# Nanobody variants against a GIY-YIG nuclease family protein

The target is a GIY-YIG nuclease family protein from Gammaproteobacteria.

Target sequence: MPYFIYKISPNNKFSALQSFDKYPMAKKRIRTLREELTVEDEHVFRIIFAADTEAAERLLREKREPHPGEE

Starting nanobody, numbered sequentially along the chain: QLQLVESGGGLVQPGGSLRLSCEASGFTFSDALFYWYRQAPGKQRELVAFIFALGQANYADSVKGRFTISRDNAKNTVYLQMNSLRPEDTAIYYCVTTEYSGRRSSRYWGKGTPVTVSS

Predicted structure:
């Protein structure tokens, strides 16, 4: 299952940016993305571990504790 | 308002090539994930390929190595380059993305562009 990088904007607007097969690659990428954020930015980034984008977006809508490797 | 307009379909011989285009408007193109689906008569729709906002591409096994999905953010356009076409590729091809309205989302389908592969 891939690790998806999502940009989360207001009103549950999800942007699927890219995916990785391995967590260390996804973690490196999301760290770079987060370093570019400013106080004016209204979006955040998350890693979602899921079978596909449909499943990932379902998980993004749920109120839950993230799995290990999801941020 | 959101629009997806596919073009580039047609009649082609087996082994031939076509390039489909999907021109998008009414939303932030650079943030969007795009899919190509196809549906042959009497069959269920089938995912062909999709492309992430940052350009990473994914393919169904049946088209891997023959089809290439790409995007041009400056032109708000998604492409599907189809090479080595086979009769089983005959279908209506649809460009698909996610439409957001308030806090709700749904799949938005283009009208489709027909592709016929026949000798």
């Amino acid at each position: 299952m891939p690790y998806f990088i999502y940009k989360i904007s207001p009103n549950n607007k999800f942007s699927a940016l890219q995916s990785f097969d391995k967590y260390p690659m996804a973690k490196k990428r999301i760290r770079t993305l987060r370093e570019e954020l400013t106080v004016e930015d209204e979006h955040v980034f998350r890693i979602i571990f899921a079978a596909d984008t449909e499943a990932a977006e379902r998980l993004l809508r749920e109120k839950r504790e993230p799995h290990p490797g999801e941020e | 308002q959101l629009q997806l307009v596919e073009s580039g379909g047609g009649l082609v011989q087996p082994g031939g090539s076509l390039r489909l285009s999907c021109e998008a408007s009414g939303f932030t193109f650079s943030d969007a994930l795009f899919y190509w689906y196809r549906q042959a008569p009497g069959k269920q729709r089938e995912l062909v390929a999709f492309i992430f906002a940052l350009g990473q591409a994914n393919y169904a096994d049946s088209v891997k190595g023959r089809f290439t999905i790409s995007r041009d953010n400056a032109k708000n356009t998604v492409y599907l380059q189809m090479n080595s076409l086979r009769p089983e590729d005959t279908a209506i091809y649809y460009c698909v993305t996610t439409e957001y309205s308030g806090r709700r989302s749904s799949r938005y389908w283009g009208k489709g562009t027909p592709v016929t592969v026949s000798s």

None of these binders has been made or assayed; all structures and binding outcomes are computed predictions.

## Across the CDR loops

The binder's Asp31, in CDR1, forms a salt bridge with target Lys7 and a backbone hydrogen bond to Ser15. Is Asp31→Ser worth synthesizing for tighter binding?

No, it is predicted to bind worse. Serine keeps the backbone bond but loses the salt bridge, and CDR3 contacts shift. The missing negative charge probably matters. The starting design remains the reference, the best design so far, on which each candidate is built.

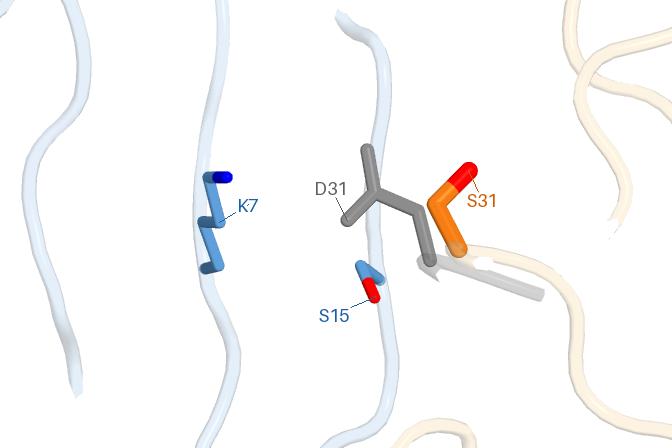
Asp31→Ser beside target Lys7 and Ser15, with the old side chain gray, the new one orange and target residues blue. Only one of the repeated predictions is pictured each time, with dashes for its possible hydrogen bonds; a bond that most other predictions lack is treated as absent in the text.

Gly102, in the binder's CDR3, only grazes target Asn11. Is it correct to say that Gly102→Lys outperforms the reference?

No, it is predicted to underperform. Lysine merely brushes target Asn12. Binder Tyr100 trades its Lys13 contact and Phe14 hydrogen bond for packing against target Phe14, and binder Arg103 leaves Asn11. Adding a side chain may distort the loop.

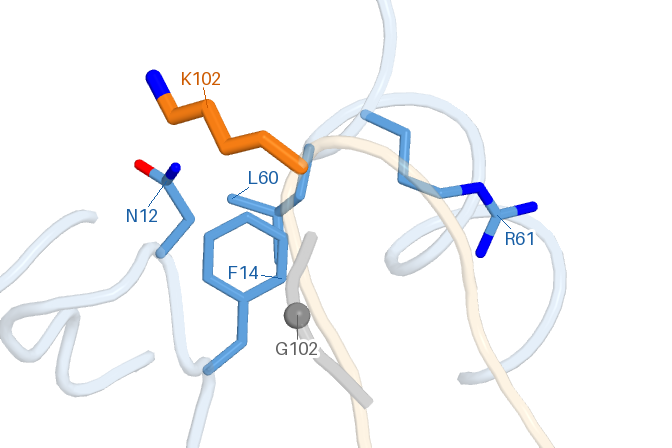
Gly102→Lys near target Asn12, Phe14, Leu60 and Arg61, with the old binder superimposed on the new pose.

In CDR2, binder Ala53 makes a backbone-to-backbone hydrogen bond with target Ala16 and rests against Leu17. What is the verdict on Ala53→Ile?

Strongly detrimental, by prediction. The candidate cannot be placed reliably on the target. Where backbones approach this closely, there is probably no room for a branched side chain.

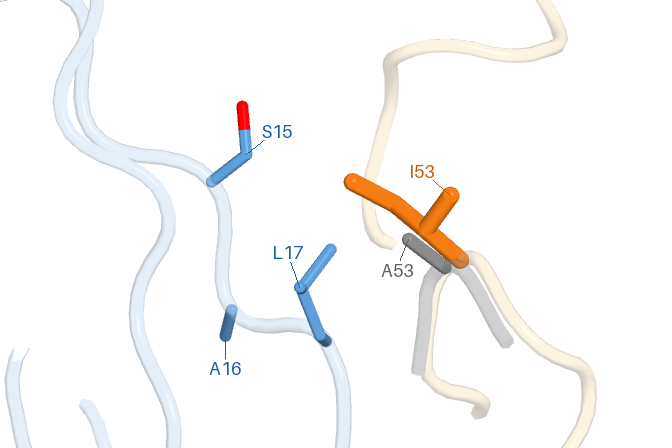
Ala53→Ile beside target Ser15, Ala16 and Leu17.

Binder Thr98, in CDR3, has no lasting contact with the target. True or false: Thr98→Leu changes binding very little?

False; predicted binding deteriorates sharply, and no dependable complex emerges. Direct contacts do not explain this, though threonine may support the base of the loop.

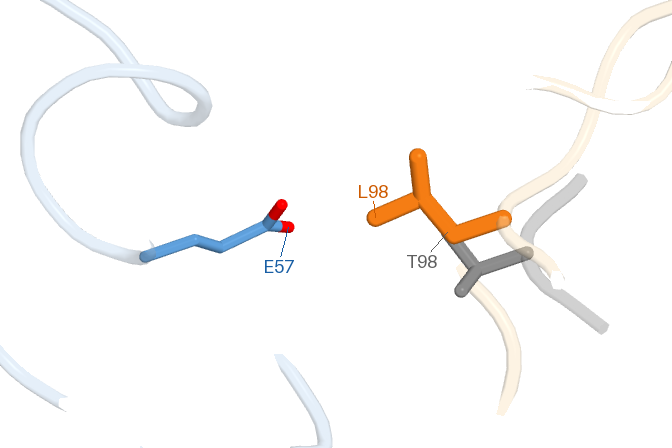
Thr98→Leu with target Glu57.

Gly102→Ala adds just a methyl group where the binder's CDR3 skims target Asn11. How does this candidate bind compared with the reference?

It is predicted to bind more weakly. Alanine gains a backbone hydrogen bond to target Asn12, but binder Tyr100 shifts as it does with Gly102→Lys, and binder Gln56 loses its packing against target Ser19. Since both small and long side chains hurt, the loop may need glycine's backbone freedom.

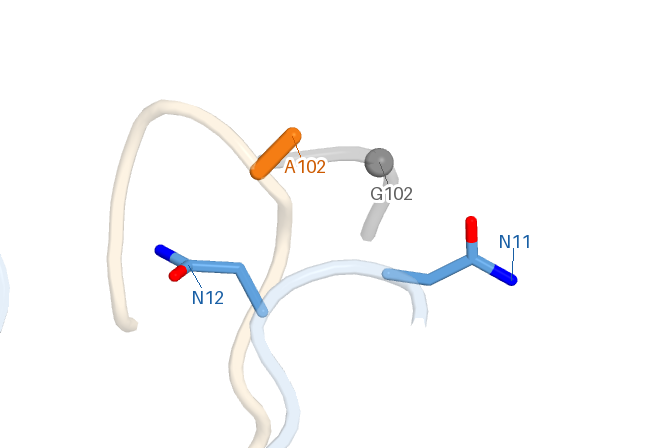
Gly102→Ala near target Asn11 and Asn12, with the old binder superimposed on the new pose.

Binder Phe34, in CDR1, makes no consistent target contact. Is Phe34→Met worth making if the goal is tighter binding?

Yes, likely so: predicted binding improves, and this candidate becomes the reference. Methionine makes no consistent contact either. Elsewhere, binder Tyr100 gains packing against target Phe14 and a hydrogen bond to Glu57, and the backbone of binder Arg103 bonds to target Arg61. Binder Tyr35 loses its hydrogen bond to target Thr53. The more flexible methionine may fit better within the nanobody, letting its loops settle differently.

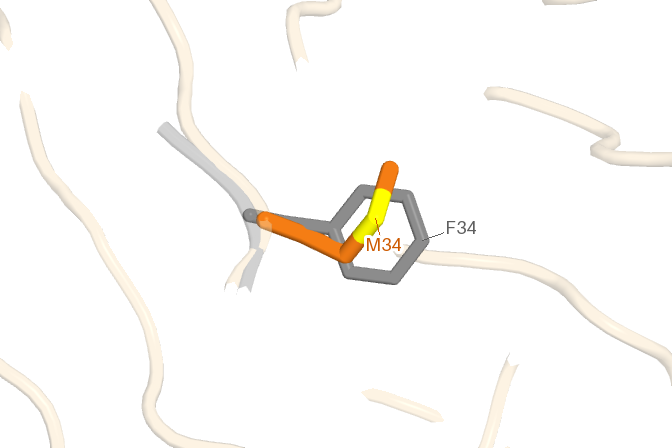
Phe34→Met, with no target residue near enough to draw.

In this reference, Ser105 of the binder's CDR3 makes only glancing contact with target Arg61, on a helix. Is it fair to say that Ser105→Gln outperforms the reference?

No, it is predicted to underperform badly. Glutamine both hydrogen-bonds to Arg61 and lies against it, so the contacts do not explain the loss. Added contacts alone do not guarantee a better design.

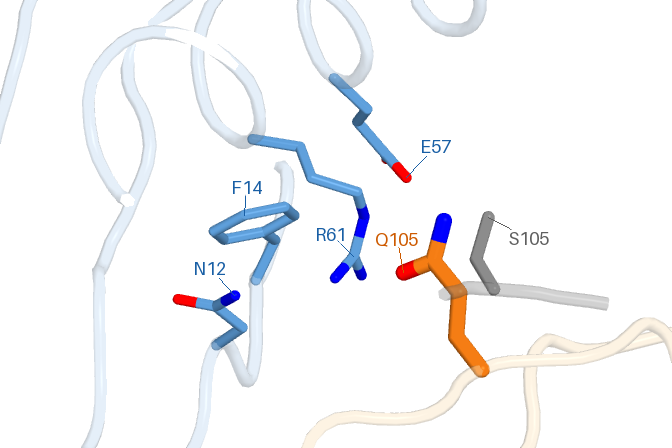
Ser105→Gln among target Asn12, Phe14, Glu57 and Arg61.

## CDR1 and CDR2 along the target's strands

Binder Leu54, in CDR2, meets target Leu17 through both a backbone-to-backbone hydrogen bond and packing. What is the verdict on Leu54→Glu?

The prediction is severely detrimental, with no trustworthy bound arrangement. Charged glutamate probably cannot reproduce leucine's particular fit against its nonpolar neighbor.

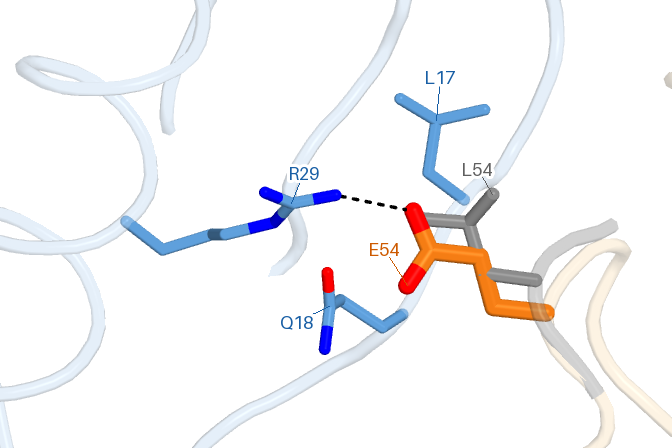
Leu54→Glu near target Leu17, Gln18 and Arg29.

Binder Leu33, in CDR1, nestles against target Ala16 on a strand and Thr53 on a helix. True or false: Leu33→Tyr makes little difference to binding?

False; computed binding falls steeply, and the candidate's position on the target becomes uncertain. Tyrosine's rigid ring and hydroxyl may be too much for the space between strand and helix.

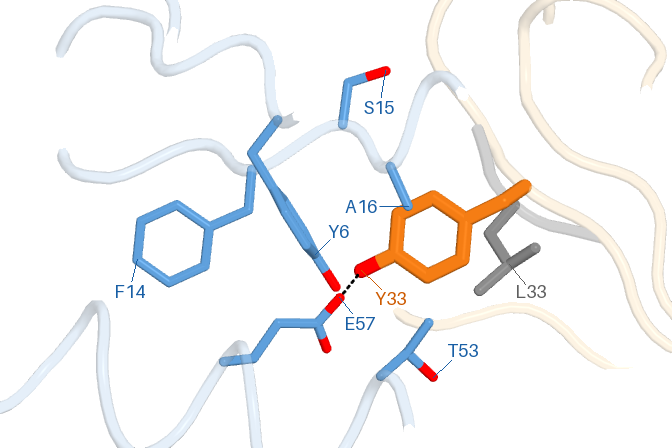
Leu33→Tyr with target residues including Phe14, Ala16, Thr53 and Glu57.

Asp31→Glu lengthens the binder's acidic side chain, which pairs with target Lys7 while the residue also touches and hydrogen-bonds to Ser15. How does binding compare with the reference?

It is expected to be weaker. Glutamate keeps the salt bridge and backbone bond and adds a bridge to target Lys13, while binder Tyr35 regains its bond to Thr53. Packing against Ser15 disappears, however. Aspartate's compact fit may matter alongside its charge.

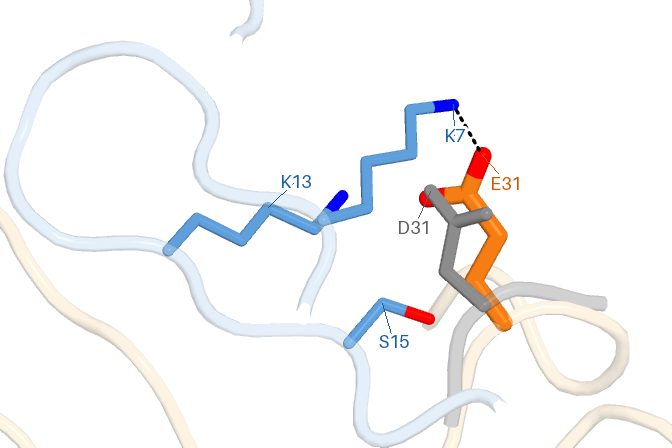
Asp31→Glu beside target Lys7, Lys13 and Ser15.

Binder Phe52, in CDR2, lies across target Phe4 and the strand from Ala16 to Ser19. Would Phe52→Trp be worth synthesizing for a tighter binder?

No, it is predicted to bind far worse. Tryptophan covers the same residues, and new contacts appear, including binder Leu54 against target Arg29. But binder Leu33 loses target Ala16 and Thr53, and binder Asp31 loses its backbone bond to Ser15. The larger ring seems to push CDR1 out of position.

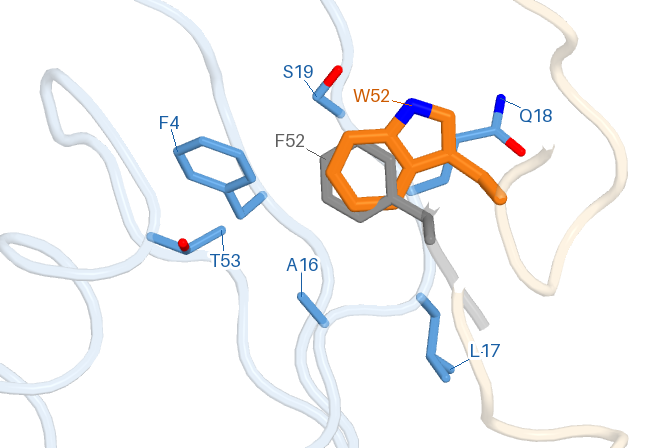
Phe52→Trp with target Phe4, Ala16 through Ser19, and Thr53.

## The helix and strand contacts and their surroundings

Binder Arg104, in CDR3, just brushes target Arg61. Is it correct that Arg104→Gly outperforms the reference?

No, its modelled binding falls far short. Glycine still brushes Arg61, but neighboring binder Arg103 loses its backbone hydrogen bond to that residue. Extra flexibility may loosen the loop, outweighing any relief from separating like charges.

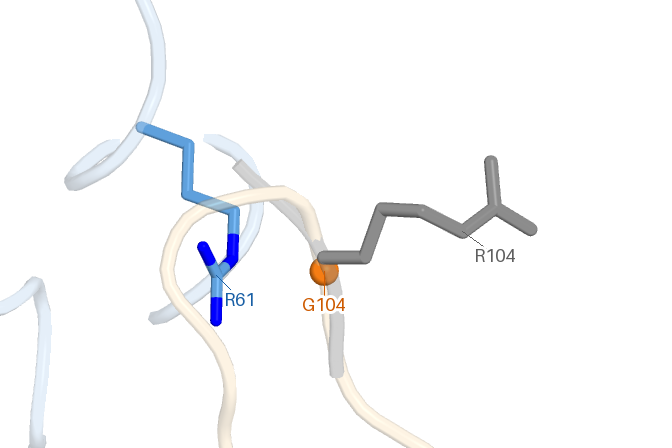
Arg104→Gly near target Arg61.

Phe52→Thr puts a small polar side chain in place of the binder's ring over target Phe4 and Ala16 through Ser19. What is the verdict?

Highly detrimental in the prediction, which yields no reliable binding mode. Threonine probably covers too little of this broad patch.

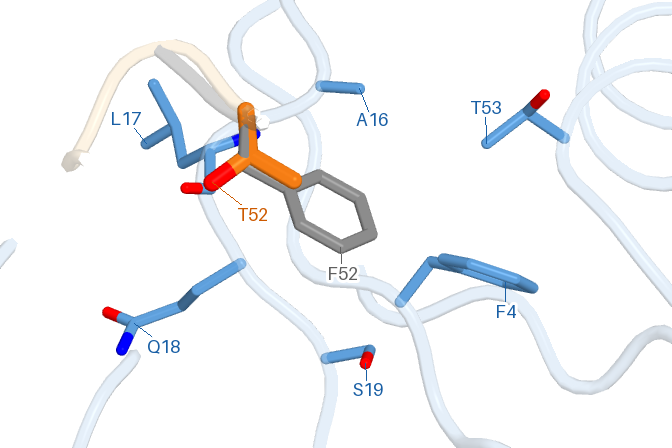
Phe52→Thr, superimposed on the earlier design's pose, with target Phe4, Ala16 through Ser19, and Thr53.

Asp31→Arg reverses the charge of the binder residue that bridges to target Lys7 and contacts Ser15. True or false: binding hardly changes?

False; predicted binding deteriorates greatly, and no clear placement is found. Arginine probably repels Lys7 and crowds the site. Together with serine and glutamate, this suggests a preference for a side chain that is both short and negative.

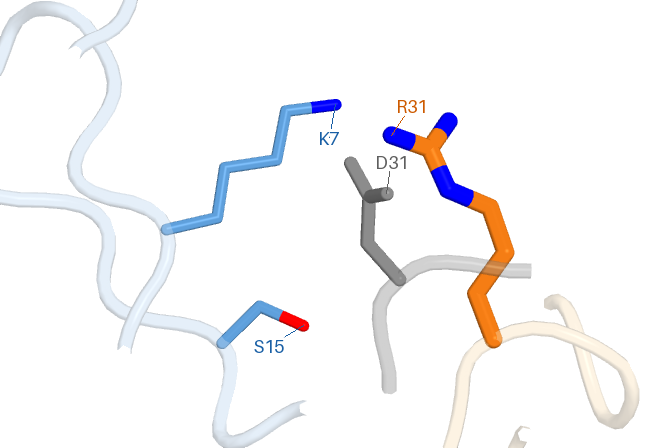
Asp31→Arg beside target Lys7 and Ser15.

Binder Ser106, in CDR3, has no persistent contact with the target. How does the Ser106→Thr candidate bind relative to the reference?

It is predicted to bind more tightly and becomes the reference, with Met34 retained. Threonine also lacks persistent contact, but binder Gly102 gains a backbone-to-backbone hydrogen bond with target Asn11. Threonine branches next to the backbone, which may steady CDR3 in a useful shape.

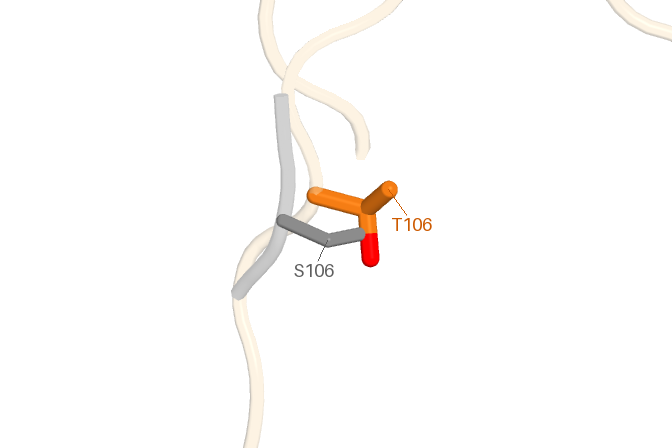
Ser106→Thr, with no target residue near enough to draw.

Binder Gln56, in CDR2, rests on target Ser19 and hydrogen-bonds to both its backbone and its side chain. Is Gln56→Thr worth making for tighter binding?

No, it is expected to bind much worse, and its bound position is unresolved. Threonine is polar too, but probably too short to reach the same partners.

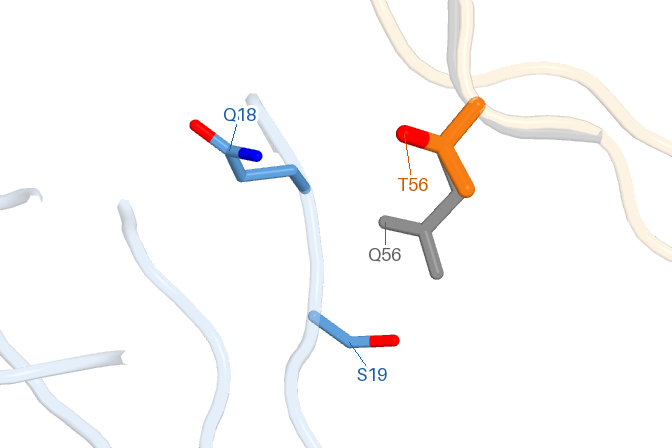
Gln56→Thr, superimposed on the earlier design's pose, with target Gln18 and Ser19.

Leu54→Ile substitutes an isomer where the binder presses against target Leu17 and pairs with its backbone. Is it accurate to say that this candidate outperforms the reference?

No, it is predicted to underperform by a wide margin, without a credible complex. Moving the branch closer to the backbone may disturb the pairing. With glutamate and isoleucine both disfavored, this position seems to need leucine's shape, beyond simple hydrophobicity.

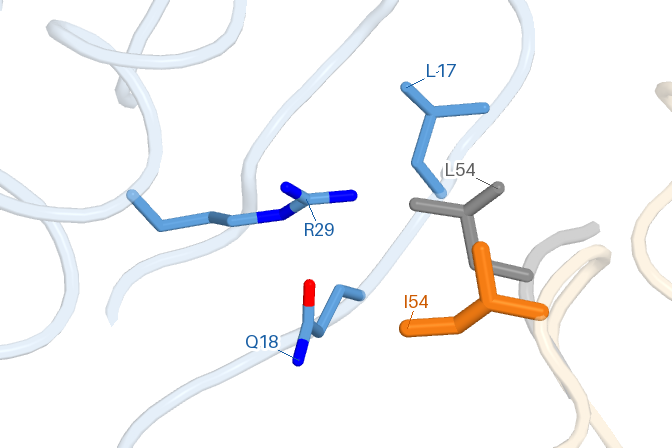
Leu54→Ile near target Leu17, Gln18 and Arg29.

Phe52→Ile offers an aliphatic side chain where the binder's aromatic ring spans target Phe4 and Ala16 through Ser19. What is the verdict on this replacement?

Very detrimental to computed binding, with no convincing placement on the target. Isoleucine is hydrophobic but lacks a flat face. Taken with tryptophan and threonine, it suggests that the patch suits both the size and the shape of phenylalanine.

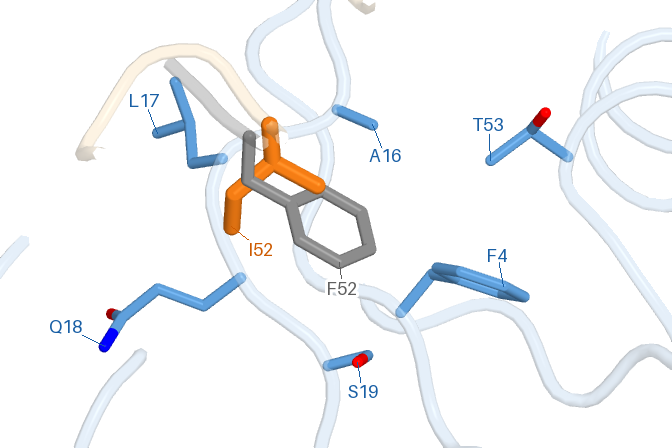
Phe52→Ile with target Phe4, Ala16 through Ser19, and Thr53.

Binder Tyr100, in CDR3, sits against target Lys13, Phe14 and Glu57 and hydrogen-bonds to Glu57. True or false: Tyr100→Asn leaves binding much the same?

False; predicted binding becomes far weaker. Asparagine keeps the Phe14 contact and Glu57 bond and adds a bond to target Arg61, but loses packing against Lys13 and Glu57. Among other shifts, binder Gly102 and Arg104 lose their backbone bonds to Arg61. The ring probably both fills this space and positions the loop.

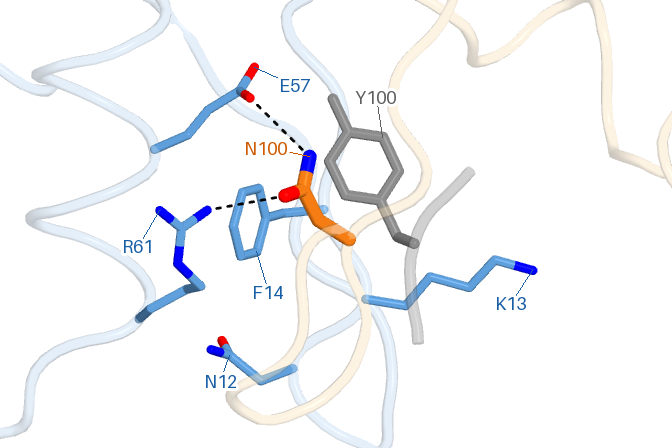
Tyr100→Asn among target Asn12, Lys13, Phe14, Glu57 and Arg61.

## The whole interface

The best design of the series carries Phe34→Met and Ser106→Thr. It is predicted to bind far better than the starting nanobody, with moderate confidence in the modelled interface.

Its sequence: QLQLVESGGGLVQPGGSLRLSCEASGFTFSDALMYWYRQAPGKQRELVAFIFALGQANYADSVKGRFTISRDNAKNTVYLQMNSLRPEDTAIYYCVTTEYSGRRSTRYWGKGTPVTVSS

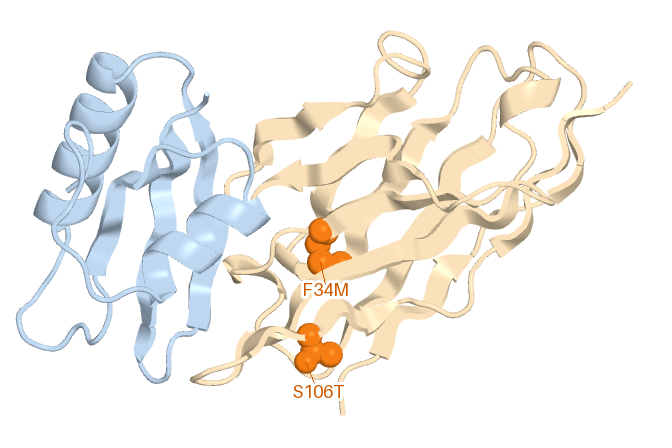
The final complex, with the target pale blue, the binder pale orange, and the changed side chains, Met34 and Thr106, as orange spheres.

The predictions favor a binder whose CDR2 fits closely along the target strand from Ala16 to Ser19. On the binder, that means a phenyl ring at 52, a small alanine at 53 and leucine at 54 where the backbones pair, and a glutamine at 56 long enough to reach Ser19. In CDR1, they favor a short acid at 31 facing target Lys7, and leucine at 33 against target Ala16 and Thr53.

In CDR3, they favor tyrosine at 100 against target Lys13, Phe14 and Glu57, glycine at 102 beside the target's Asn11 and Asn12 loop, and binder Arg104 and Ser105 near target Arg61. Behind the contacts, binder Met34, Thr98 and Thr106 are preferred, probably because they shape the loops.

The predictions argue against extra bulk at binder positions 33, 52, 53, 102 and 105, against a positive charge at 31 or glycine at 104, and against losing the ring at 52 or 100. Even conservative replacements such as Asp31→Glu and Leu54→Ile lower predicted binding, so this target appears to need a close match in shape as well as chemistry.